# Mutating an antibody Fv against a halobacterial HTH domain-containing protein

Target, an HTH domain-containing protein from Halobacteria: MDRKQRILQALEDADQPLSTNQVADTVDEHWKSVNDDLHEMLAEGEVAKKELSNRLTWWWDREIPL

Starting Fv, numbered sequentially along each chain: VH: QVQLQESGPGLVKPSETLSLTCTVSGGSGSSIIKIYGWIRQPPGKGLEWIGSIFNSGFTDYNPSLKSRVTISVDTSKNQFSLKMNSMTAADTAVYYCARADIVKKKIGGKKTVTRKFYWGQGTLVTVSS VL: QSALTQPPSVSGAPGQRVAISCTGSSAFIGPGTYVHWYQQLPRTAPKLLIYGNKKRPSGVPDRFSGSQSGTSASLVITGLQPEDEADYFCQSWDASDLYGVFGTGTKVTVL

This is the structural model for those sequences.
């Protein structure tokens, strides 16, 4: 799987939103590469950006109306 | 069979803090991911999302309300709450609690996501002297 | 100044088809966005009818359907019944998915 596919899988497998650091650790990639990918995926509508408790986190399920 | 019930005062004075609790009853927790939300509706008007909280404790708030809203969850009591500071007449509304359950299962090696949604019946909160 | 605009009202006779539009900027309705629909019967709580553009929760009849194209979404009711007389709201989240907004609402009248 390419890096973006691994990122999406990591988010889908988590039980909660993940920070960029948590995603990078899970997929074993550099923080900057993961952050760049996440912002590209956000622009393409593949992930949601959540600002939870003053931290930037990422979430995969965009079909929840809450 | 999952049921949500809002509780709290029906009358709040201007500048005071609203405190509402939503009690969840029925059902069993096969879902690992639960998202709890608060929505309001001024009388005769449309709906407004206030905020949400994950069962893990992460919160997400409507930016127009964020500075005065706190949502929390107590999973041991099957409750979640809304606090809203500095209430004004514009905050008079019916307040609804809601929950979304996300269930992930593997069936025959395929991942399946099932979503269930629950809403309370609402409670009117009037802000008046 | 709602970000999602709906017609104030639509009407139809029993058995007919009605459609409710929900339009917004590409920040709220466009590629990679998800629109949800709610029915609110008089003096009751809203009920989720459609989520994720077109998915129906358990217990929602298949005469309710949703779709999204361009900067517009649509809820269609076929086989209109008297109990469908209600207010209907669309909902979407901004492009960054930071907050959700509801449409202006549409009253459906059954003639």

All structures and binding outcomes here are computed predictions, with no measured affinities behind them.

## VH Phe54→Leu, VH Ala100→Tyr and VL Asp94→Glu

VH Phe54 packed against target Pro17 and Trp59, VH Ala100 touched target Ile64, and VL Asp94 grazed target Arg62. Versus the running best, still the starting Fv, this mutant was predicted to bind worse.

VH Leu54 kept both partners, while VL Glu94 had none. VH Tyr100 hydrogen-bonded to target Asp61 and lay against Ile64, Pro65 and Leu66, but VH Arg115 and Phe117 stopped packing on that Ile64. The ring may have crowded out its neighbours.

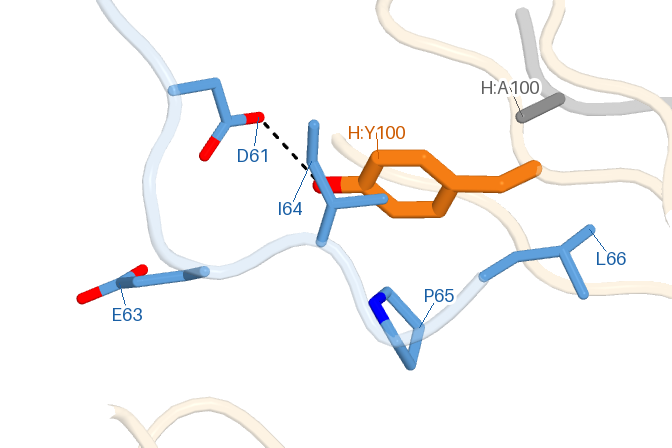
VH Ala100→Tyr near target Asp61, Ile64, Pro65 and Leu66, with the old side chain gray, the new one orange and target residues blue. The close-ups each come from a single predicted structure, whose polar contacts are dashed; the description keeps to bonds found in a majority of the models.

## VH Thr59→Ser, VH Val113→Thr and VL Trp93→Asn

VH Thr59 brushed target Glu51 and Leu52, VH Val113 rested on target Trp60, and VL Trp93 covered target Pro65 and Leu66. In the prediction, the mutant bound the target less strongly than the running best.

VH Ser59 and Thr113 made only glancing contacts, and VL Asn93 traded packing for a hydrogen bond to the target's Ile64 backbone. Losing nonpolar cover in two places was the likely cost.

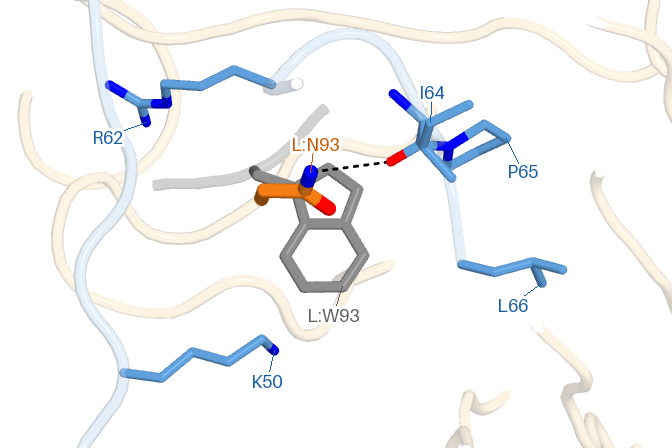
VL Trp93→Asn near target Ile64, Pro65 and Leu66.

## VH Phe58→Leu and VH Thr59→Ser

VH Phe58, in CDR-H2, packed against target Gln16, Pro17, Leu52 and Thr57, while VH Thr59 hardly reached the target. With these mutations, the modelled Fv appeared to bind more tightly, and it became the running best.

VH Leu58 retained Gln16 and Leu52, and VH Ser59 hydrogen-bonded to target Ser53 through backbone and side chain. VH Phe54 gained target Leu52, and VH Ser56 bonded to target Gln16. The same serine had missed Ser53 in the previous mutant, so the smaller leucine may have let the loop settle closer.

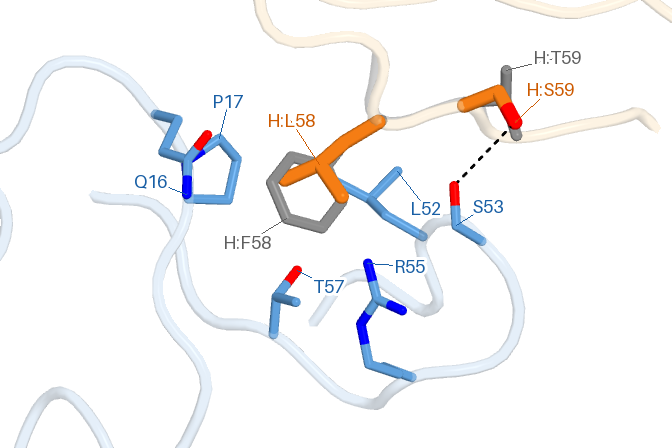
VH Phe58→Leu and Thr59→Ser near target Gln16, Pro17, Leu52 and Ser53.

## VH Lys111→Arg, VL Ala95→Arg and VL Leu98→Phe

VH Lys111 formed a salt bridge with target Glu12. VL Ala95 skimmed target Leu42, Lys49 and Arg62, and VL Leu98 lay along target Lys49, Lys50 and Glu51. Versus the running best, predicted binding was about equal, so nothing was kept.

VH Arg111 preserved the bridge, VL Arg95 only grazed Leu42, and VL Phe98 stayed on both lysines. The substitutions seemed largely to repeat existing contacts.

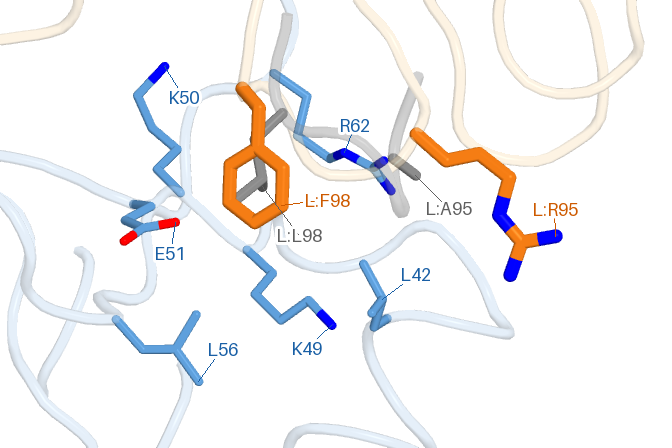
VL Leu98→Phe and Ala95→Arg near target Leu42, Lys49, Lys50 and Glu51.

## VH Ile35→Lys, VL Tyr34→Arg and VL Gly52→Pro

VH Ile35 touched target Ile64, VL Tyr34 packed against target Arg62 and Glu63, and VL Gly52 just reached that glutamate. The mutant was computed to bind far less strongly than the running best.

VH Lys35 contacted target Leu66, and VL Pro52 met Glu63. VL Arg34 hydrogen-bonded to the target's Gly45 backbone but sat close to Arg62. Repulsion between the arginines, and a charge replacing the nonpolar VH Ile35, could both have hurt.

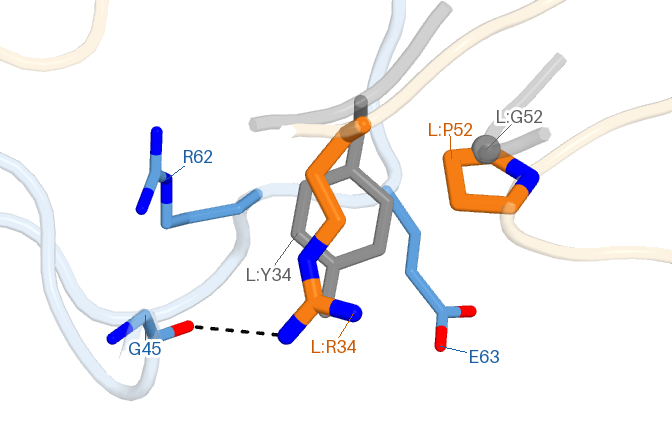
VL Tyr34→Arg and Gly52→Pro near target Gly45, Arg62 and Glu63.

## VH Ser31→Gly and VL Leu98→Phe

VH Ser31 had no lasting target contact, whereas VL Leu98 ran along target Lys49, Lys50 and Glu51. With this pair, the Fv appeared in the model to bind about as tightly as the running best, which stayed in place.

VH Gly31 remained off the interface, and VL Phe98 touched only Lys50. The larger ring apparently found no extra surface to bury.

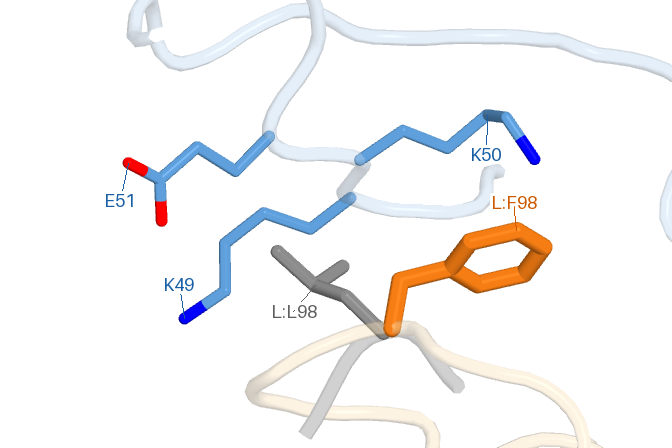
VL Leu98→Phe near target Lys49, Lys50 and Glu51.

## VH Ala100→Tyr and VH Arg115→Val

In CDR-H3, VH Ala100 lightly touched target Ile64 and Leu66. VH Arg115 formed salt bridges with target Asp61 and Glu63 and packed on Ile64. Versus the running best, the mutant was predicted to bind much worse.

VH Val115 could not replace the bridges, and VH Tyr100 packed only on target Pro65. The Fv shifted on the target, and VH Phe54 lost target Trp59. Removing the charge probably compounded the crowding suspected earlier with this tyrosine.

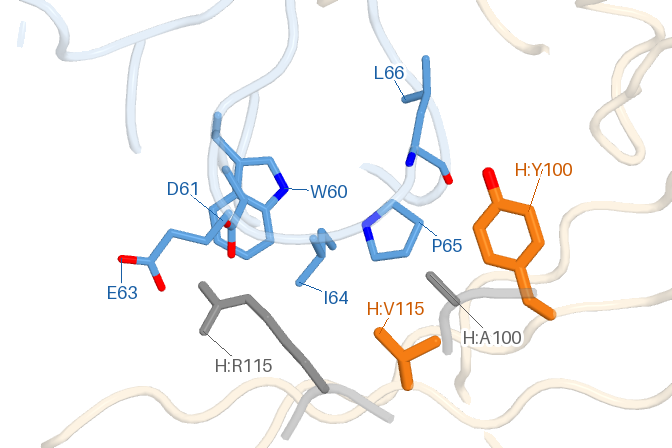
VH Arg115→Val and Ala100→Tyr near target Asp61, Glu63, Ile64 and Pro65.

## VH Phe54→Ile, VH Asp60→Glu and VL Ser96→Arg

VH Phe54 spanned target Pro17, Leu52 and Trp59, VH Asp60 leaned on the same Leu52, and VL Ser96 grazed target Lys49. The mutant's predicted binding was far weaker than that of the running best.

VH Glu60 gained a salt bridge with target Lys50, but neither it nor VH Ile54 packed on Leu52. VL Arg96 found no partner, and VH Ser56 lost target Gln16. The bridge apparently could not make up for a loosened CDR-H2.

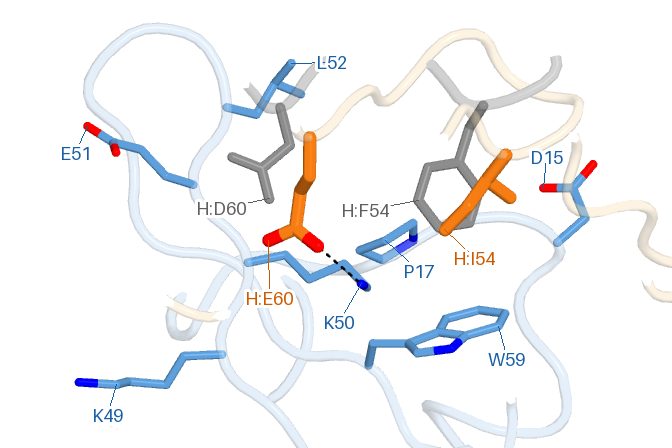
VH Phe54→Ile and Asp60→Glu near target Pro17, Lys50, Leu52 and Trp59.

## VH Phe54→Ser and VL Ser96→Ala

These mutations replaced the VH ring lying on target Pro17, Leu52 and Trp59 and a VL serine that scarcely met target Lys49. With them, the modelled Fv appeared to bind far less tightly than the running best.

Neither new residue held a steady contact. VH Ile33 also lost target Asp15, and VH Ser56 lost target Gln16. Since VL Ser96 had touched so little, the uncovered hydrophobic patch was the likelier cause.

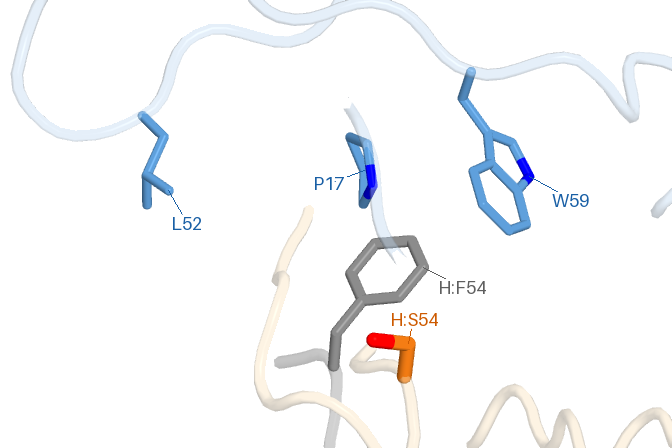
VH Phe54→Ser near target Pro17, Leu52 and Trp59.

## VH Arg115→Leu, VH Phe117→Leu and VL Leu98→Glu

VH Arg115 paired with target Asp61 and Glu63, VH Phe117 covered target Ile64 and Pro65, and VL Leu98 rested on the target's Lys49–Glu51 stretch. Versus the running best, the mutant was expected to bind worse.

VH Leu115 took over Ile64 and Pro65, and VH Leu117 moved to target Leu66, but the arginine's salt bridges were gone. VL Glu98 made no steady contact despite the nearby lysines. Nonpolar packing seemed an incomplete substitute for charge pairing at VH 115.

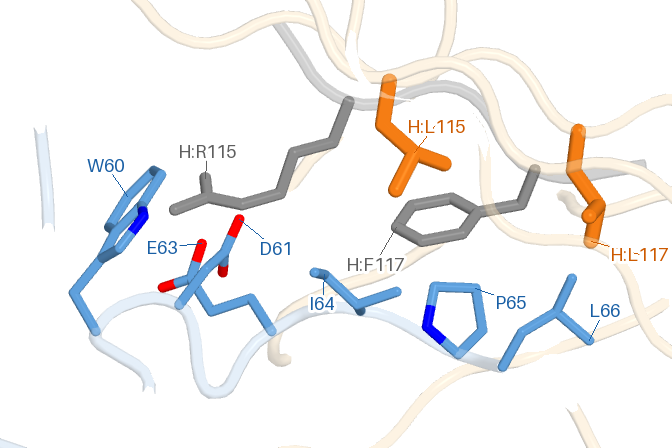
VH Arg115→Leu and Phe117→Leu near target Asp61, Glu63, Ile64, Pro65 and Leu66.

## VH Ile35→Asn and VH Ser56→Thr

VH Ile35 packed on target Ile64, and VH Ser56 hydrogen-bonded to target Gln16. In the prediction, this mutant bound less strongly than the running best.

VH Thr56 kept the serine's contacts, while VH Asn35 gave up Ile64 for a hydrogen bond to the target's Leu66 backbone. Together with the earlier lysine, this suggested that VH 35 suits a nonpolar side chain.

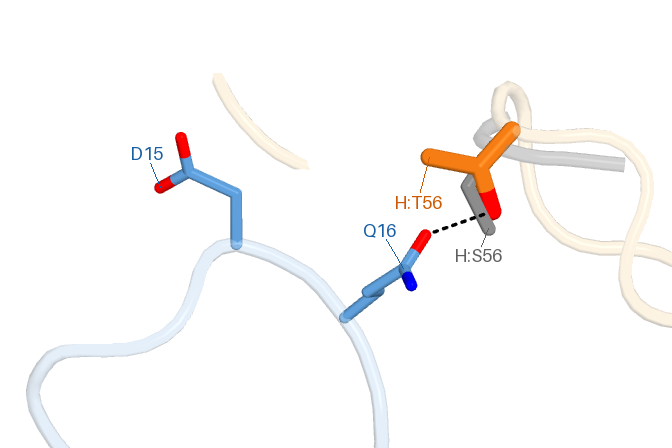
VH Ser56→Thr near target Asp15 and Gln16.

## VH Phe54→Gln and VH Asp60→Gly

Both VH residues touched target Leu52, and the phenylalanine also covered target Pro17 and Trp59. With these mutations, the Fv appeared to bind far less tightly than the running best in the model.

VH Gln54 retained only Trp59, and VH Gly60 had no steady partner. Hydrogen bonds from VH Ser56 to target Gln16 and between the VH Ser59 and target Ser53 backbones also disappeared. Weaker packing may have unseated the loop.

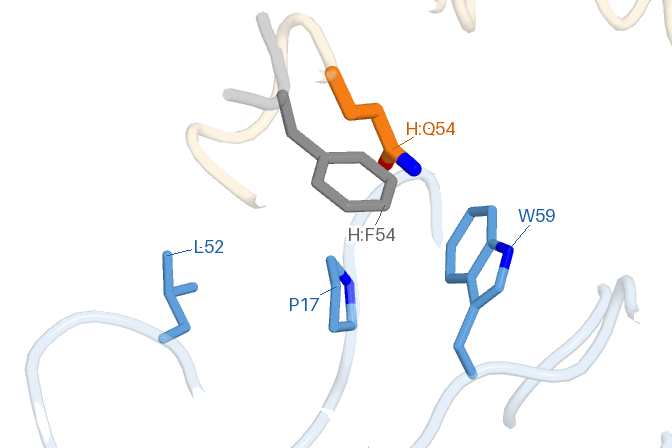
VH Phe54→Gln near target Pro17, Leu52 and Trp59.

## VH Gly57→Arg and VH Asp60→Leu

VH Gly57 brushed target Ser53, and VH Asp60 lay against target Leu52. Versus the running best, predicted binding was worse.

Both replacements kept those contacts, but VH Ser56 lost its hydrogen bond to target Gln16. The contacts explained little else, though the CDR-H2 turn may have relied on glycine's backbone freedom.

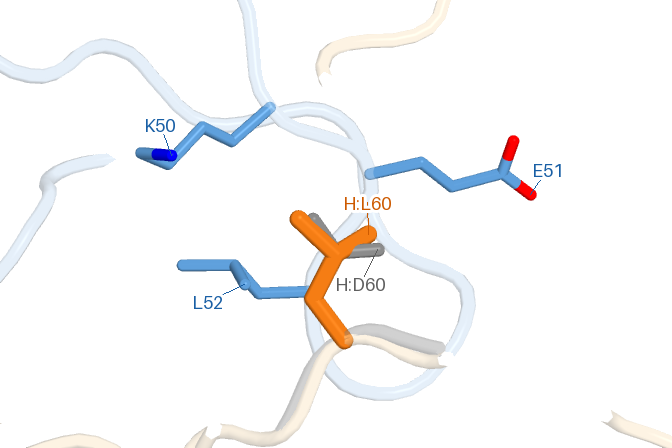
VH Asp60→Leu near target Lys50, Glu51 and Leu52.

## VH Phe54→Arg and VH Phe117→Lys

VH Phe54 sat on target Pro17, Leu52 and Trp59, and VH Phe117 on target Ile64 and Pro65. The mutant was computed to bind far less strongly than the running best.

No reliable bound arrangement emerged, so new contacts could not be assigned. Placing charges against two hydrophobic patches plausibly disrupted the interface.

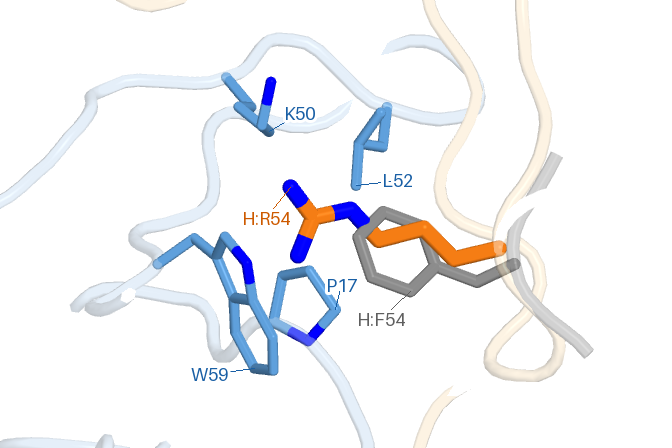
VH Phe54→Arg, overlaid on the running best's pose, near target Pro17, Leu52 and Trp59.

## VL Asp97→Asn, VL Leu98→Phe and VL Gly100→Pro

In CDR-L3, VL Asp97 and Gly100 had no steady target contacts, while VL Leu98 touched target Lys49, Lys50 and Glu51. With these mutations, the modelled Fv appeared to bind more tightly, and it became the running best.

VL Phe98 now packed against target Leu42, Ala48, Lys49 and Arg62, and its backbone hydrogen-bonded to Lys50. VL Pro100 met target Leu66, and VL Asn97 grazed Lys49. The phenylalanine had brought no predicted gain in two earlier mutants, so its new neighbours may have reshaped the loop to seat the ring.

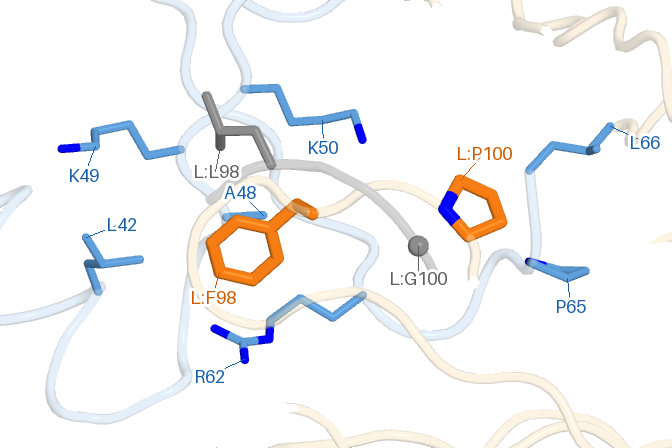
VL Leu98→Phe and Gly100→Pro near target Leu42, Ala48, Lys49, Arg62 and Leu66.

## VH Ile102→Tyr, VL Gly52→His and VL Gln91→Trp

VH Ile102 nestled among target Trp59, Trp60, Asp61 and Ile64. VL Gly52 skimmed target Glu63, and VL Gln91 hydrogen-bonded to the target's Pro65 backbone. Versus the running best, the mutant was predicted to bind much worse.

VH Tyr102 bonded to Asp61 but lost Trp59 and Ile64. VL Trp91 had no steady contact, VL His52 added none, and VH Phe54 also slipped off Trp59. The bulkier rings probably disturbed a close fit.

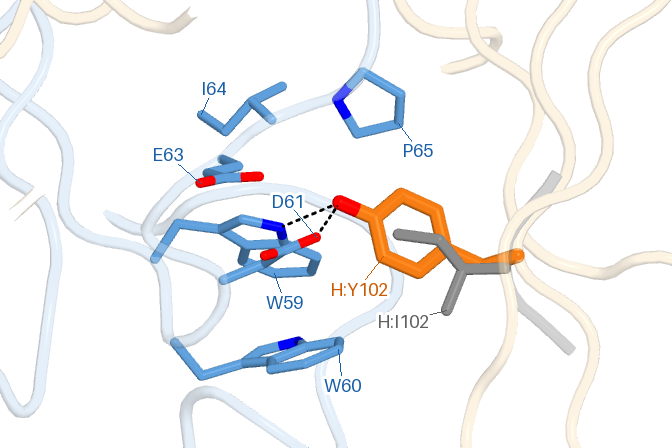
VH Ile102→Tyr near target Trp59, Trp60, Asp61 and Ile64.

## What the predictions favor against this target

The best design overall carried VH Phe58→Leu and Thr59→Ser with VL Asp97→Asn, Leu98→Phe and Gly100→Pro. Its interface was modelled confidently, and it was predicted to bind far better than the starting Fv.

Final sequence: VH: QVQLQESGPGLVKPSETLSLTCTVSGGSGSSIIKIYGWIRQPPGKGLEWIGSIFNSGLSDYNPSLKSRVTISVDTSKNQFSLKMNSMTAADTAVYYCARADIVKKKIGGKKTVTRKFYWGQGTLVTVSS VL: QSALTQPPSVSGAPGQRVAISCTGSSAFIGPGTYVHWYQQLPRTAPKLLIYGNKKRPSGVPDRFSGSQSGTSASLVITGLQPEDEADYFCQSWDASNFYPVFGTGTKVTVL

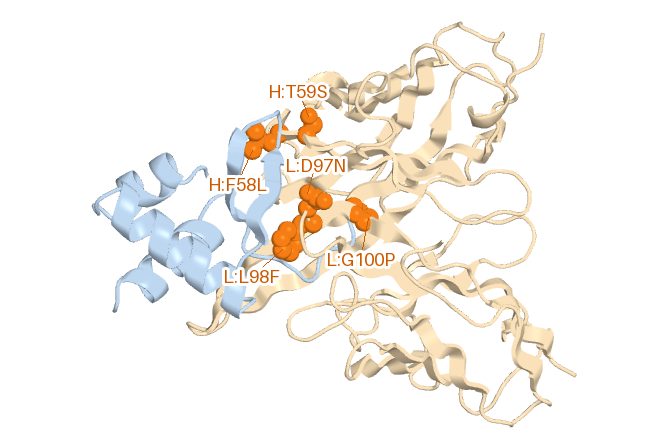
The whole final complex, with the target pale blue, the Fv pale orange and side chains that differ from the start as orange spheres.

Every mutant combined mutations, so preferences at single positions remain inferences. On the target's Pro17, Leu52 and Trp59 patch, the predictions favor phenylalanine at VH 54. Beside it, they favor VH Leu58 with Ser59, and a hydroxyl at VH 56, supporting hydrogen bonds to target Ser53 and Gln16.

Around the target's Ile64–Leu66 tail, they favor nonpolar VH Ile35, Ile102 and Phe117, a small VH Ala100, and VL Gln91 and Trp93 bonding to the backbone. Target Asp61 and Glu63 suit the positive VH Arg115, while target Arg62 suits the neutral ring of VL Tyr34. VL Phe98 is favored near target Leu42 and Ala48 when accompanied by VL Asn97 and Pro100.

The predictions argue against polar or charged residues on the hydrophobic patches, a positive charge beside target Arg62, extra bulk at VH 100 or 102, and trading established packing for a lone polar bond.